A tryptophan in a loop marks this site on ribosomal protein S18-alanine N-acetyltransferase from Candidatus Colimorpha enterica. Near it lie a helix bearing serines and a patch of hydrophobic strand residues.

The target sequence: MERRADGITVVPLEHSRIGEIAAIEALCFSDPWSEASFFSAAENGMYSFYAAIDPVTGRVCGYGGMFTVCDSAEIATVAVLPEYRGRGIGLMIMNFLITDAEKRGAEAVHLEVRESNLPAIALYEKCGFTKDGRRKGYYRFPKEDAVLMTKHMTSLPL

The starting minibinder, with three helices and 65 residues: MTEIEKLVVAYYKKLKEYKPSKGFSRDKELQLTIEFGFAAETLLAEGTEEAANEFKAIVNRLMQQ

Co-folded model of the target and the binder:
Amino acid sequence: MERRADGITVVPLEHSRIGEIAAIEALCFSDPWSEASFFSAAENGMYSFYAAIDPVTGRVCGYGGMFTVCDSAEIATVAVLPEYRGRGIGLMIMNFLITDAEKRGAEAVHLEVRESNLPAIALYEKCGFTKDGRRKGYYRFPKEDAVLMTKHMTSLPL
Amino acid sequence: MTEIEKLVVAYYKKLKEYKPSKGFSRDKELQLTIEFGFAAETLLAEGTEEAANEFKAIVNRLMQQ
């Protein structure tokens, strides 16, 4: 694990921390995943979860999750506590997810994001995602279209 | 249609029907994907290399539609 973003580290999610990420999920999303669903997903071999840990507090300050099946991965959730935003933690989490997708043999990574979430879209573009679609009225509370984005992982060395 | 194809087709059909835009909760979508994930793991763990290759081919075909 490499030090980044003022000593913040990203590690595979330990089950003992699921309560912490469920609390962050409830703060960050109007339609949050349940703690029970996090536990079920964490036991599923096609899901990967990573947590960002603040070494000063010992607490989770962000997390991300991804579902990989065959040649495709889907970013399922990414969240960073408000007081930790703007520090590169989201990028660290995304890099761990993308590396995991590569190791699992994914050829593409997909995600959906609110059209109005310009900071997230900019982050994903920095990670090599491009916009390739839109789903009308995809989000609720408030209702909003999704931008669909894909990263292609086809540039393999000889 | 093989049993593998039936499993994959049923999952992707349910996903298309249960998007958040139709009042479908994020938690319910997650539960559908979790159920598919466990079923896929079982099939791949108990199946032959041929069955795993068939599964991959069907998933890739359906995801590219």

All structures and affinities here were computed, and none was measured. Each step mutated the best binder so far, called the parent.

## Step 1: L30A

The binder's L30, in helix 2, rested against the target's W33, S37 and Y47. With alanine there, predicted affinity was higher, and this became the parent. A30 touched only W33, while binder R26 gained a hydrogen bond to target T77. Leucine may have been too bulky for close seating.

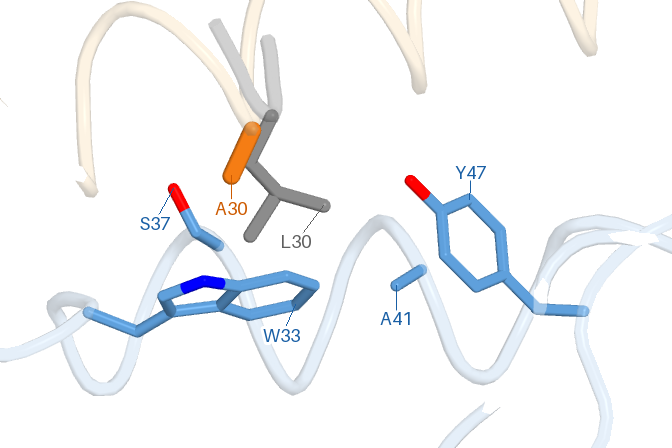
L30A beside target W33, S37, A41 and Y47, with the old side chain gray, the new one orange and target residues blue. Each close-up shows one of several predicted models, with close polar atoms joined by dashes; only those that persist from model to model count as bonds in the text.

## Step 2: P20I and D27T

P20, in helix 1, leaned on target Y138; D27, in helix 2, touched target W33 and hydrogen-bonded to S34 and S37. Predicted affinity barely moved. I20 lost contact and T27 only grazed the tryptophan loop, but binder K19 reached Y138, perhaps compensating.

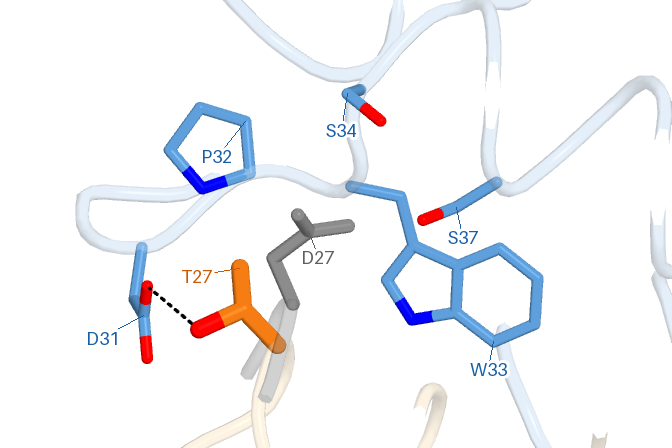
D27T with target D31, P32, W33, S34 and S37.

## Step 3: A40E and E41P

In helix 2, A40 touched target M46, while E41 met target N44 and hydrogen-bonded to the G45 backbone. The pair gave lower predicted affinity. The pose shifted, E40 made only glancing contacts and P41 none that lasted. Proline may have distorted the helix, or glutamate may have suited its hydrophobic neighbors poorly.

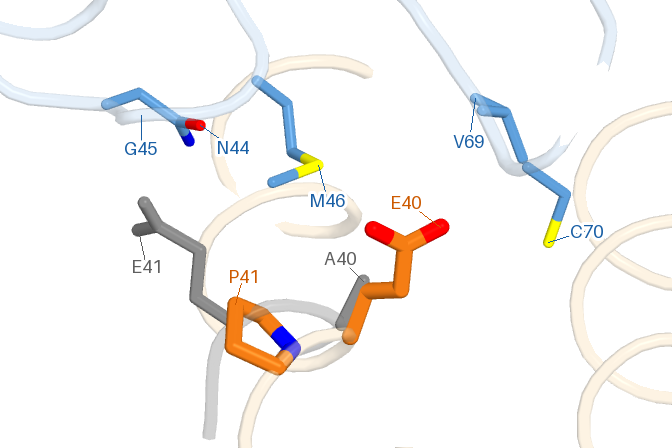
A40E and E41P with target N44, G45, M46, V69 and C70.

## Step 4: E41K and F55L

E41's partners were target N44 and G45; F55, in helix 3, covered target V69 and C70. Predicted affinity was essentially unchanged. K41 merely brushed M46 and L55 kept C70, suggesting the lost hydrogen bond mattered little.

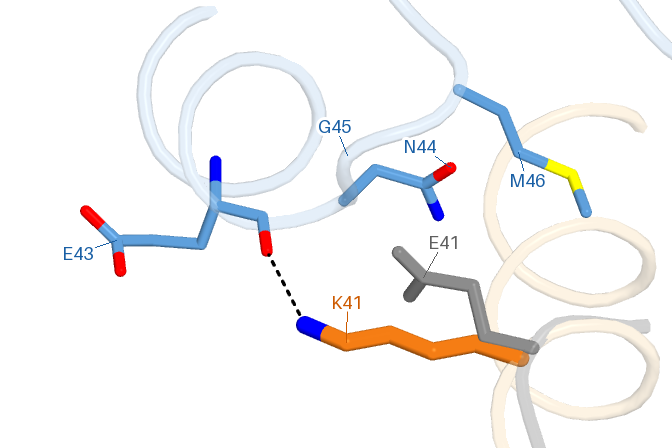
E41K near target E43, N44, G45 and M46.

## Step 5: K14R

K14, in helix 1, had no lasting target contact. Arginine left predicted affinity about level. It kept the charge and likewise found no partner.

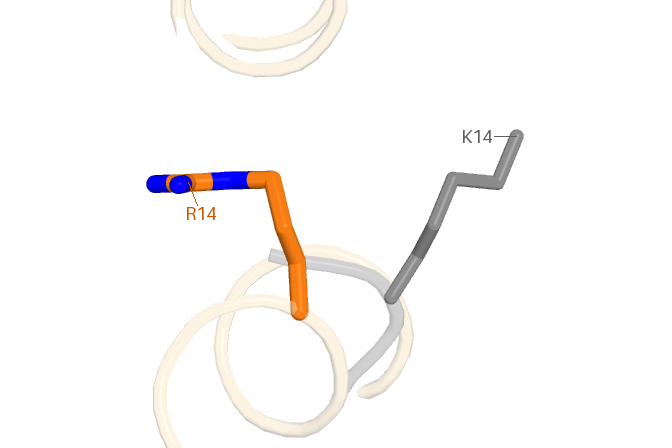
K14R, with the old binder overlaid on the new pose and no target residue close enough to draw.

## Step 6: T42E

T42, in helix 2, also lay off the interface. Predicted affinity stayed similar. E42 made no steady contact, and binder P20 slipped off target Y138 at no evident cost.

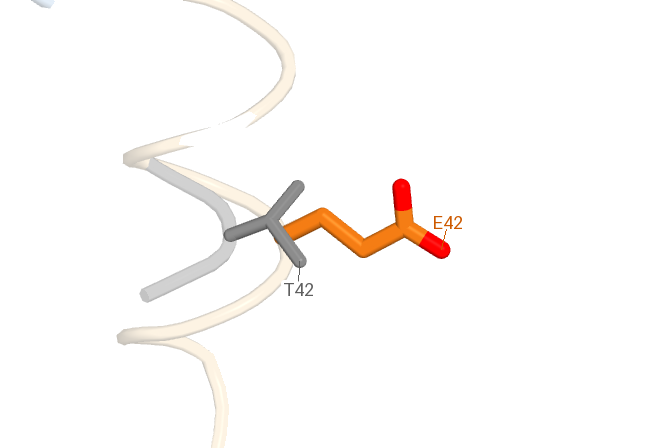
T42E, with no target residue close enough to draw.

## Step 7: K16L and P20L

In helix 1, K16 grazed target R135 and P20 lay against target Y138. Predicted affinity held steady. L16 still skimmed R135, and binder K19 again took over Y138 as position 20 let go.

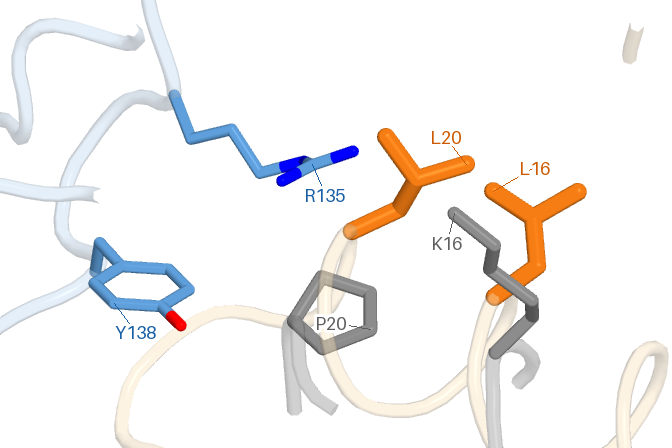
K16L and P20L with target R135 and Y138.

## Step 8: Q31Y and V59L

Q31, in helix 2, lightly touched target S37; V59, in helix 3, sat against target V69 and C70. Predicted affinity was far lower. No reliable pose emerged, so crowding by either larger side chain is only a guess.

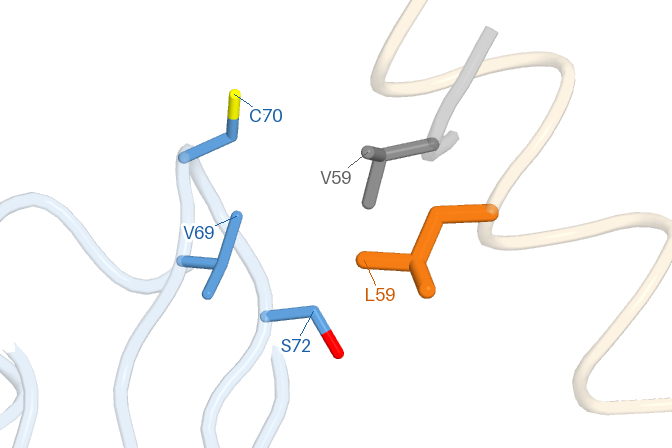
V59L with target V69, C70 and S72.

## Step 9: S25N

S25, in the loop before helix 2, brushed target D31. Little changed in predicted affinity. Asparagine, also small and polar, made the same faint contact.

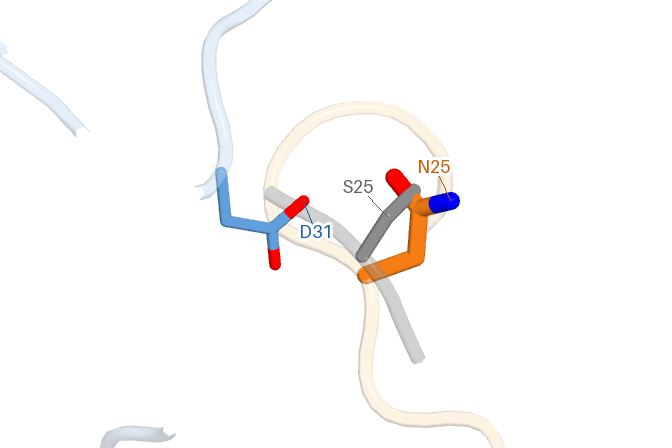
S25N beside target D31.

## Step 10: A30V and F38L

In helix 2, A30 touched target W33, and F38 pressed on target E43 and N44. Predicted affinity was much higher, making this the new parent. V30 kept W33, while L38 only skimmed N44. Binder M1 gained target D71, and binder E5 and V8 reached target C70 as F55 left it. Less bulk at 38 may have let the bundle resettle, though this step could not separate the mutations.

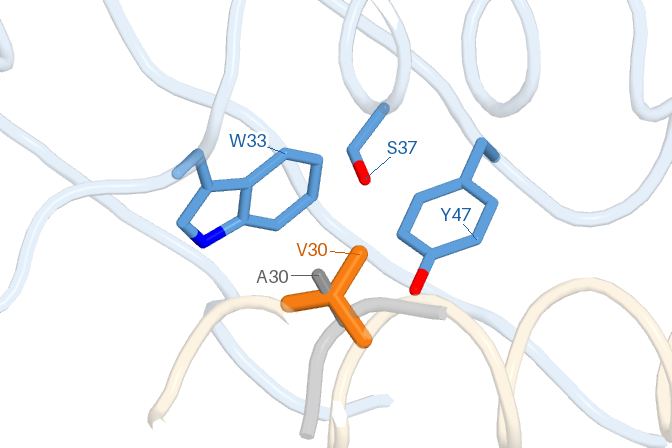
A30V with target W33, S37 and Y47.

## Step 11: E5R and E41Q

E5, in helix 1, touched target C70; E41 lay against target G45 and M46, hydrogen-bonding to the G45 backbone. Predicted affinity was comparable to the parent's. Both replacements kept those contacts, so neither apparently needed a negative charge.

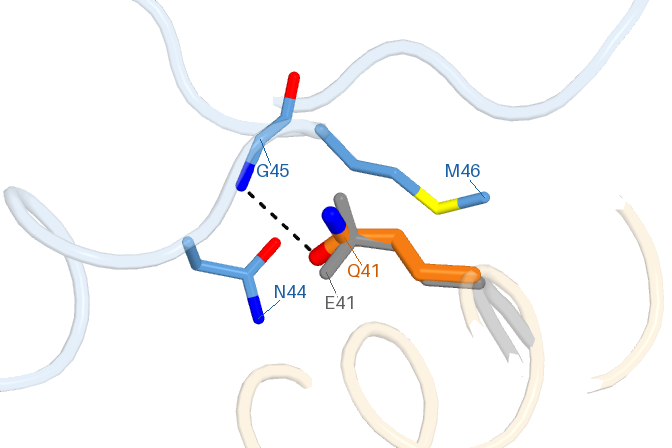
E41Q with target N44, G45 and M46.

## Step 12: S25R and G37Y

The loop's S25 grazed target D31 and R140, and G37, in helix 2, barely met target N44, M46 and F67. The result was far lower predicted affinity, without a dependable pose. Tyrosine may not have fitted in glycine's space, or arginine may have been repelled by R140.

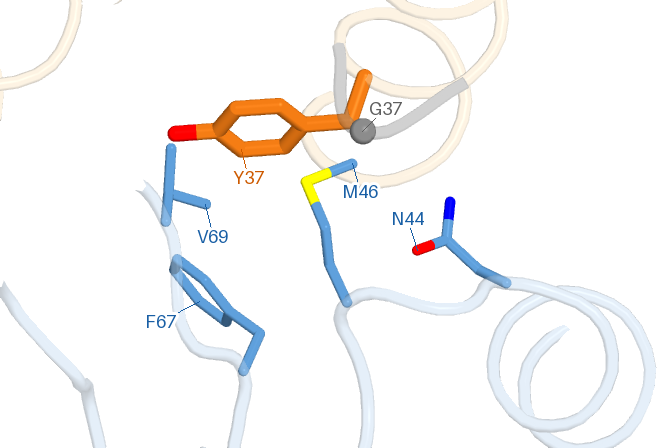
G37Y with target N44, M46, F67 and V69.

## Step 13: D27E

D27 rested on target W33 and hydrogen-bonded to S34 and S37. One extra methylene left predicted affinity much lower. E27 kept the hydrogen bonds but lost W33, the pose shifted, and binder M1, E5 and V8 came off the target. Since the shorter threonine was tolerated in step 2, length was probably the problem.

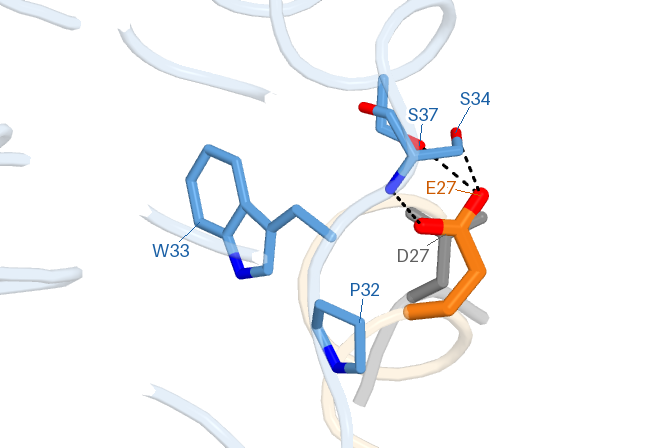
D27E with target P32, W33, S34 and S37.

## Step 14: E5I and E29V

E5 lay on target C70, and E29, in helix 2, brushed target Y138. Predicted affinity showed no real change. I5 kept C70 and V29 had no steady partner, suggesting neither acid was essential.

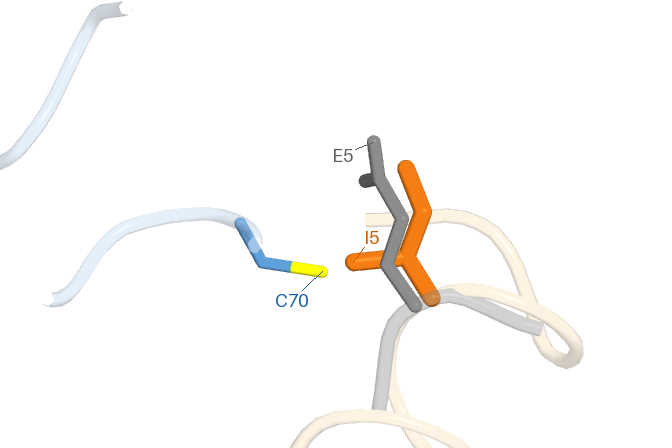
E5I beside target C70.

## Step 15: M1N and G23Y

The N-terminal M1 touched target D71, and the backbone of loop residue G23 hydrogen-bonded to target R140. Predicted affinity remained about the same. N1 lost contact, while Y23 leaned on R140 and kept the bond, which needs no particular side chain.

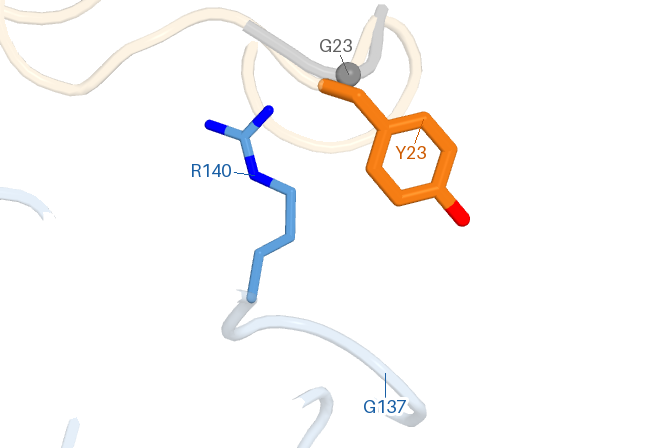
G23Y with target G137 and R140.

## Step 16: L38F

L38 lightly touched target N44. Restoring phenylalanine gave far lower predicted affinity. F38 regained target E43 and N44, and binder F55 returned to V69 and C70, while binder M1, E5 and V8 lost their contacts. This reversal points to F38L as the main source of step 10's gain, probably through how the bundle sat.

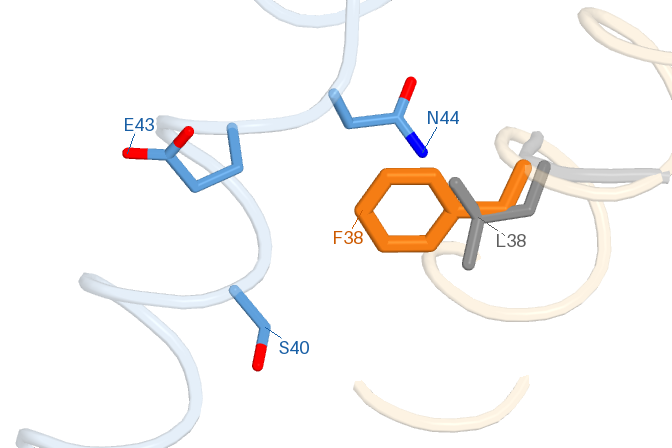
L38F with target S40, E43 and N44.

## Step 17: M1R

M1 again started against target D71. With arginine, predicted affinity was much the same. Despite their opposite charges, R1 formed no lasting contact with D71, perhaps because chain ends are mobile.

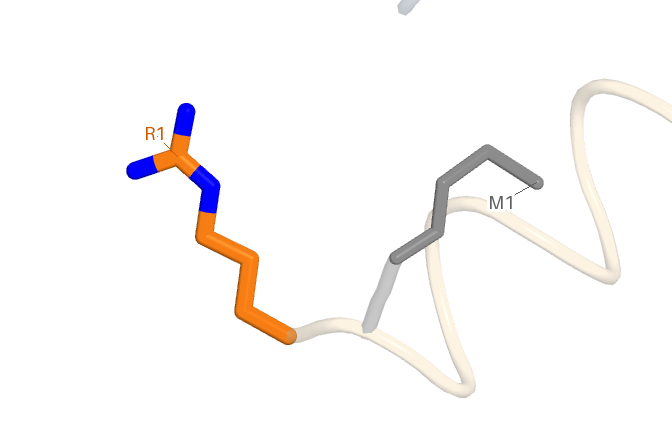
M1R, with the old binder overlaid on the new pose and no target residue close enough to draw.

## Step 18: K19M, V30A and I34T

K19, in helix 1, had no steady partner. In helix 2, V30 touched target W33, while I34 contacted target S37, S40, A41 and Y47 and hydrogen-bonded through its backbone to N44. Predicted affinity was higher, and the mutations were kept. M19 stayed unpaired, A30 retained W33, and T34 kept only S40 and the N44 bond. Binder K16 gained a salt bridge to target E112, and binder R26 regained target T77. Smaller side chains may have improved the seating, but no single mutation can be credited.

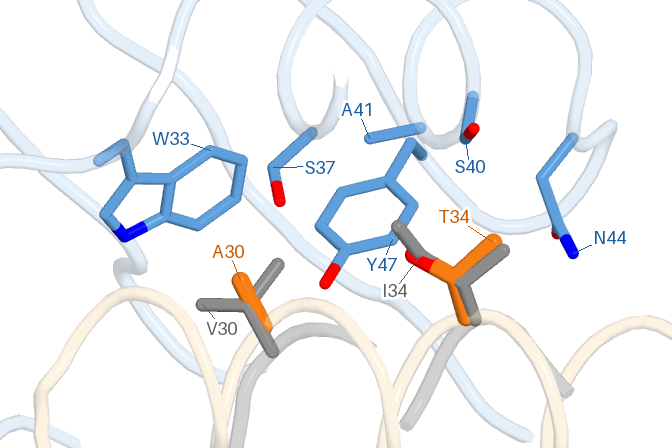
V30A and I34T with target W33, S37, S40, A41, N44 and Y47.

## What the target wants

Step 18 gave the best design, with much higher predicted affinity than the start and a confidently modelled interface. Its net mutations were K19M, L30A, I34T and F38L.

The final sequence: MTEIEKLVVAYYKKLKEYMPSKGFSRDKEAQLTTEFGLAAETLLAEGTEEAANEFKAIVNRLMQQ

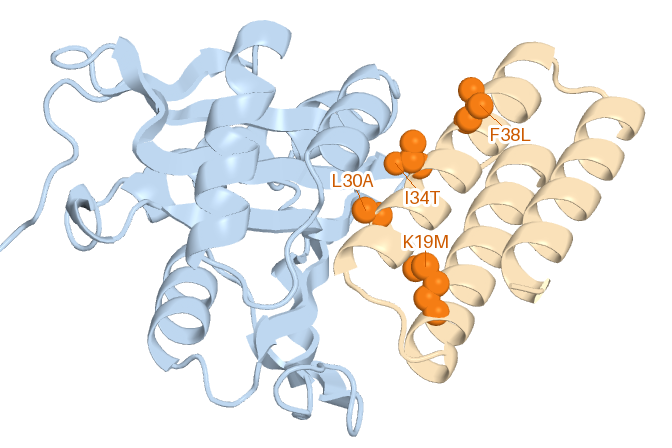
The final complex, with the target pale blue, the binder pale orange and side chains that differ from the start as orange spheres.

The predictions favor a compact helix 2 against the target's W33. Binder R26, never mutated, lay on that tryptophan and formed a salt bridge with target E25. Position 27 suited a short polar residue, with aspartate reaching target S34 and S37. Position 30 suited alanine or valine, 34 accepted threonine, and 38 clearly preferred leucine to phenylalanine.

In the final model, binder F36 met target F67, and helix 1 supplied V8, V9 and Y12 against the target's F67, V69 and C70 patch. Binder K16 paired with target E74 and E112, and binder E17 with target R135, although these contacts were not individually tested. Positions 1, 5, 14, 20 and 42 were forgiving.

The predictions argue against glutamate at 27, phenylalanine at 38, and the pairs A40E with E41P, Q31Y with V59L, and S25R with G37Y. Along helix 2, they generally favor trimming side chains over adding bulk.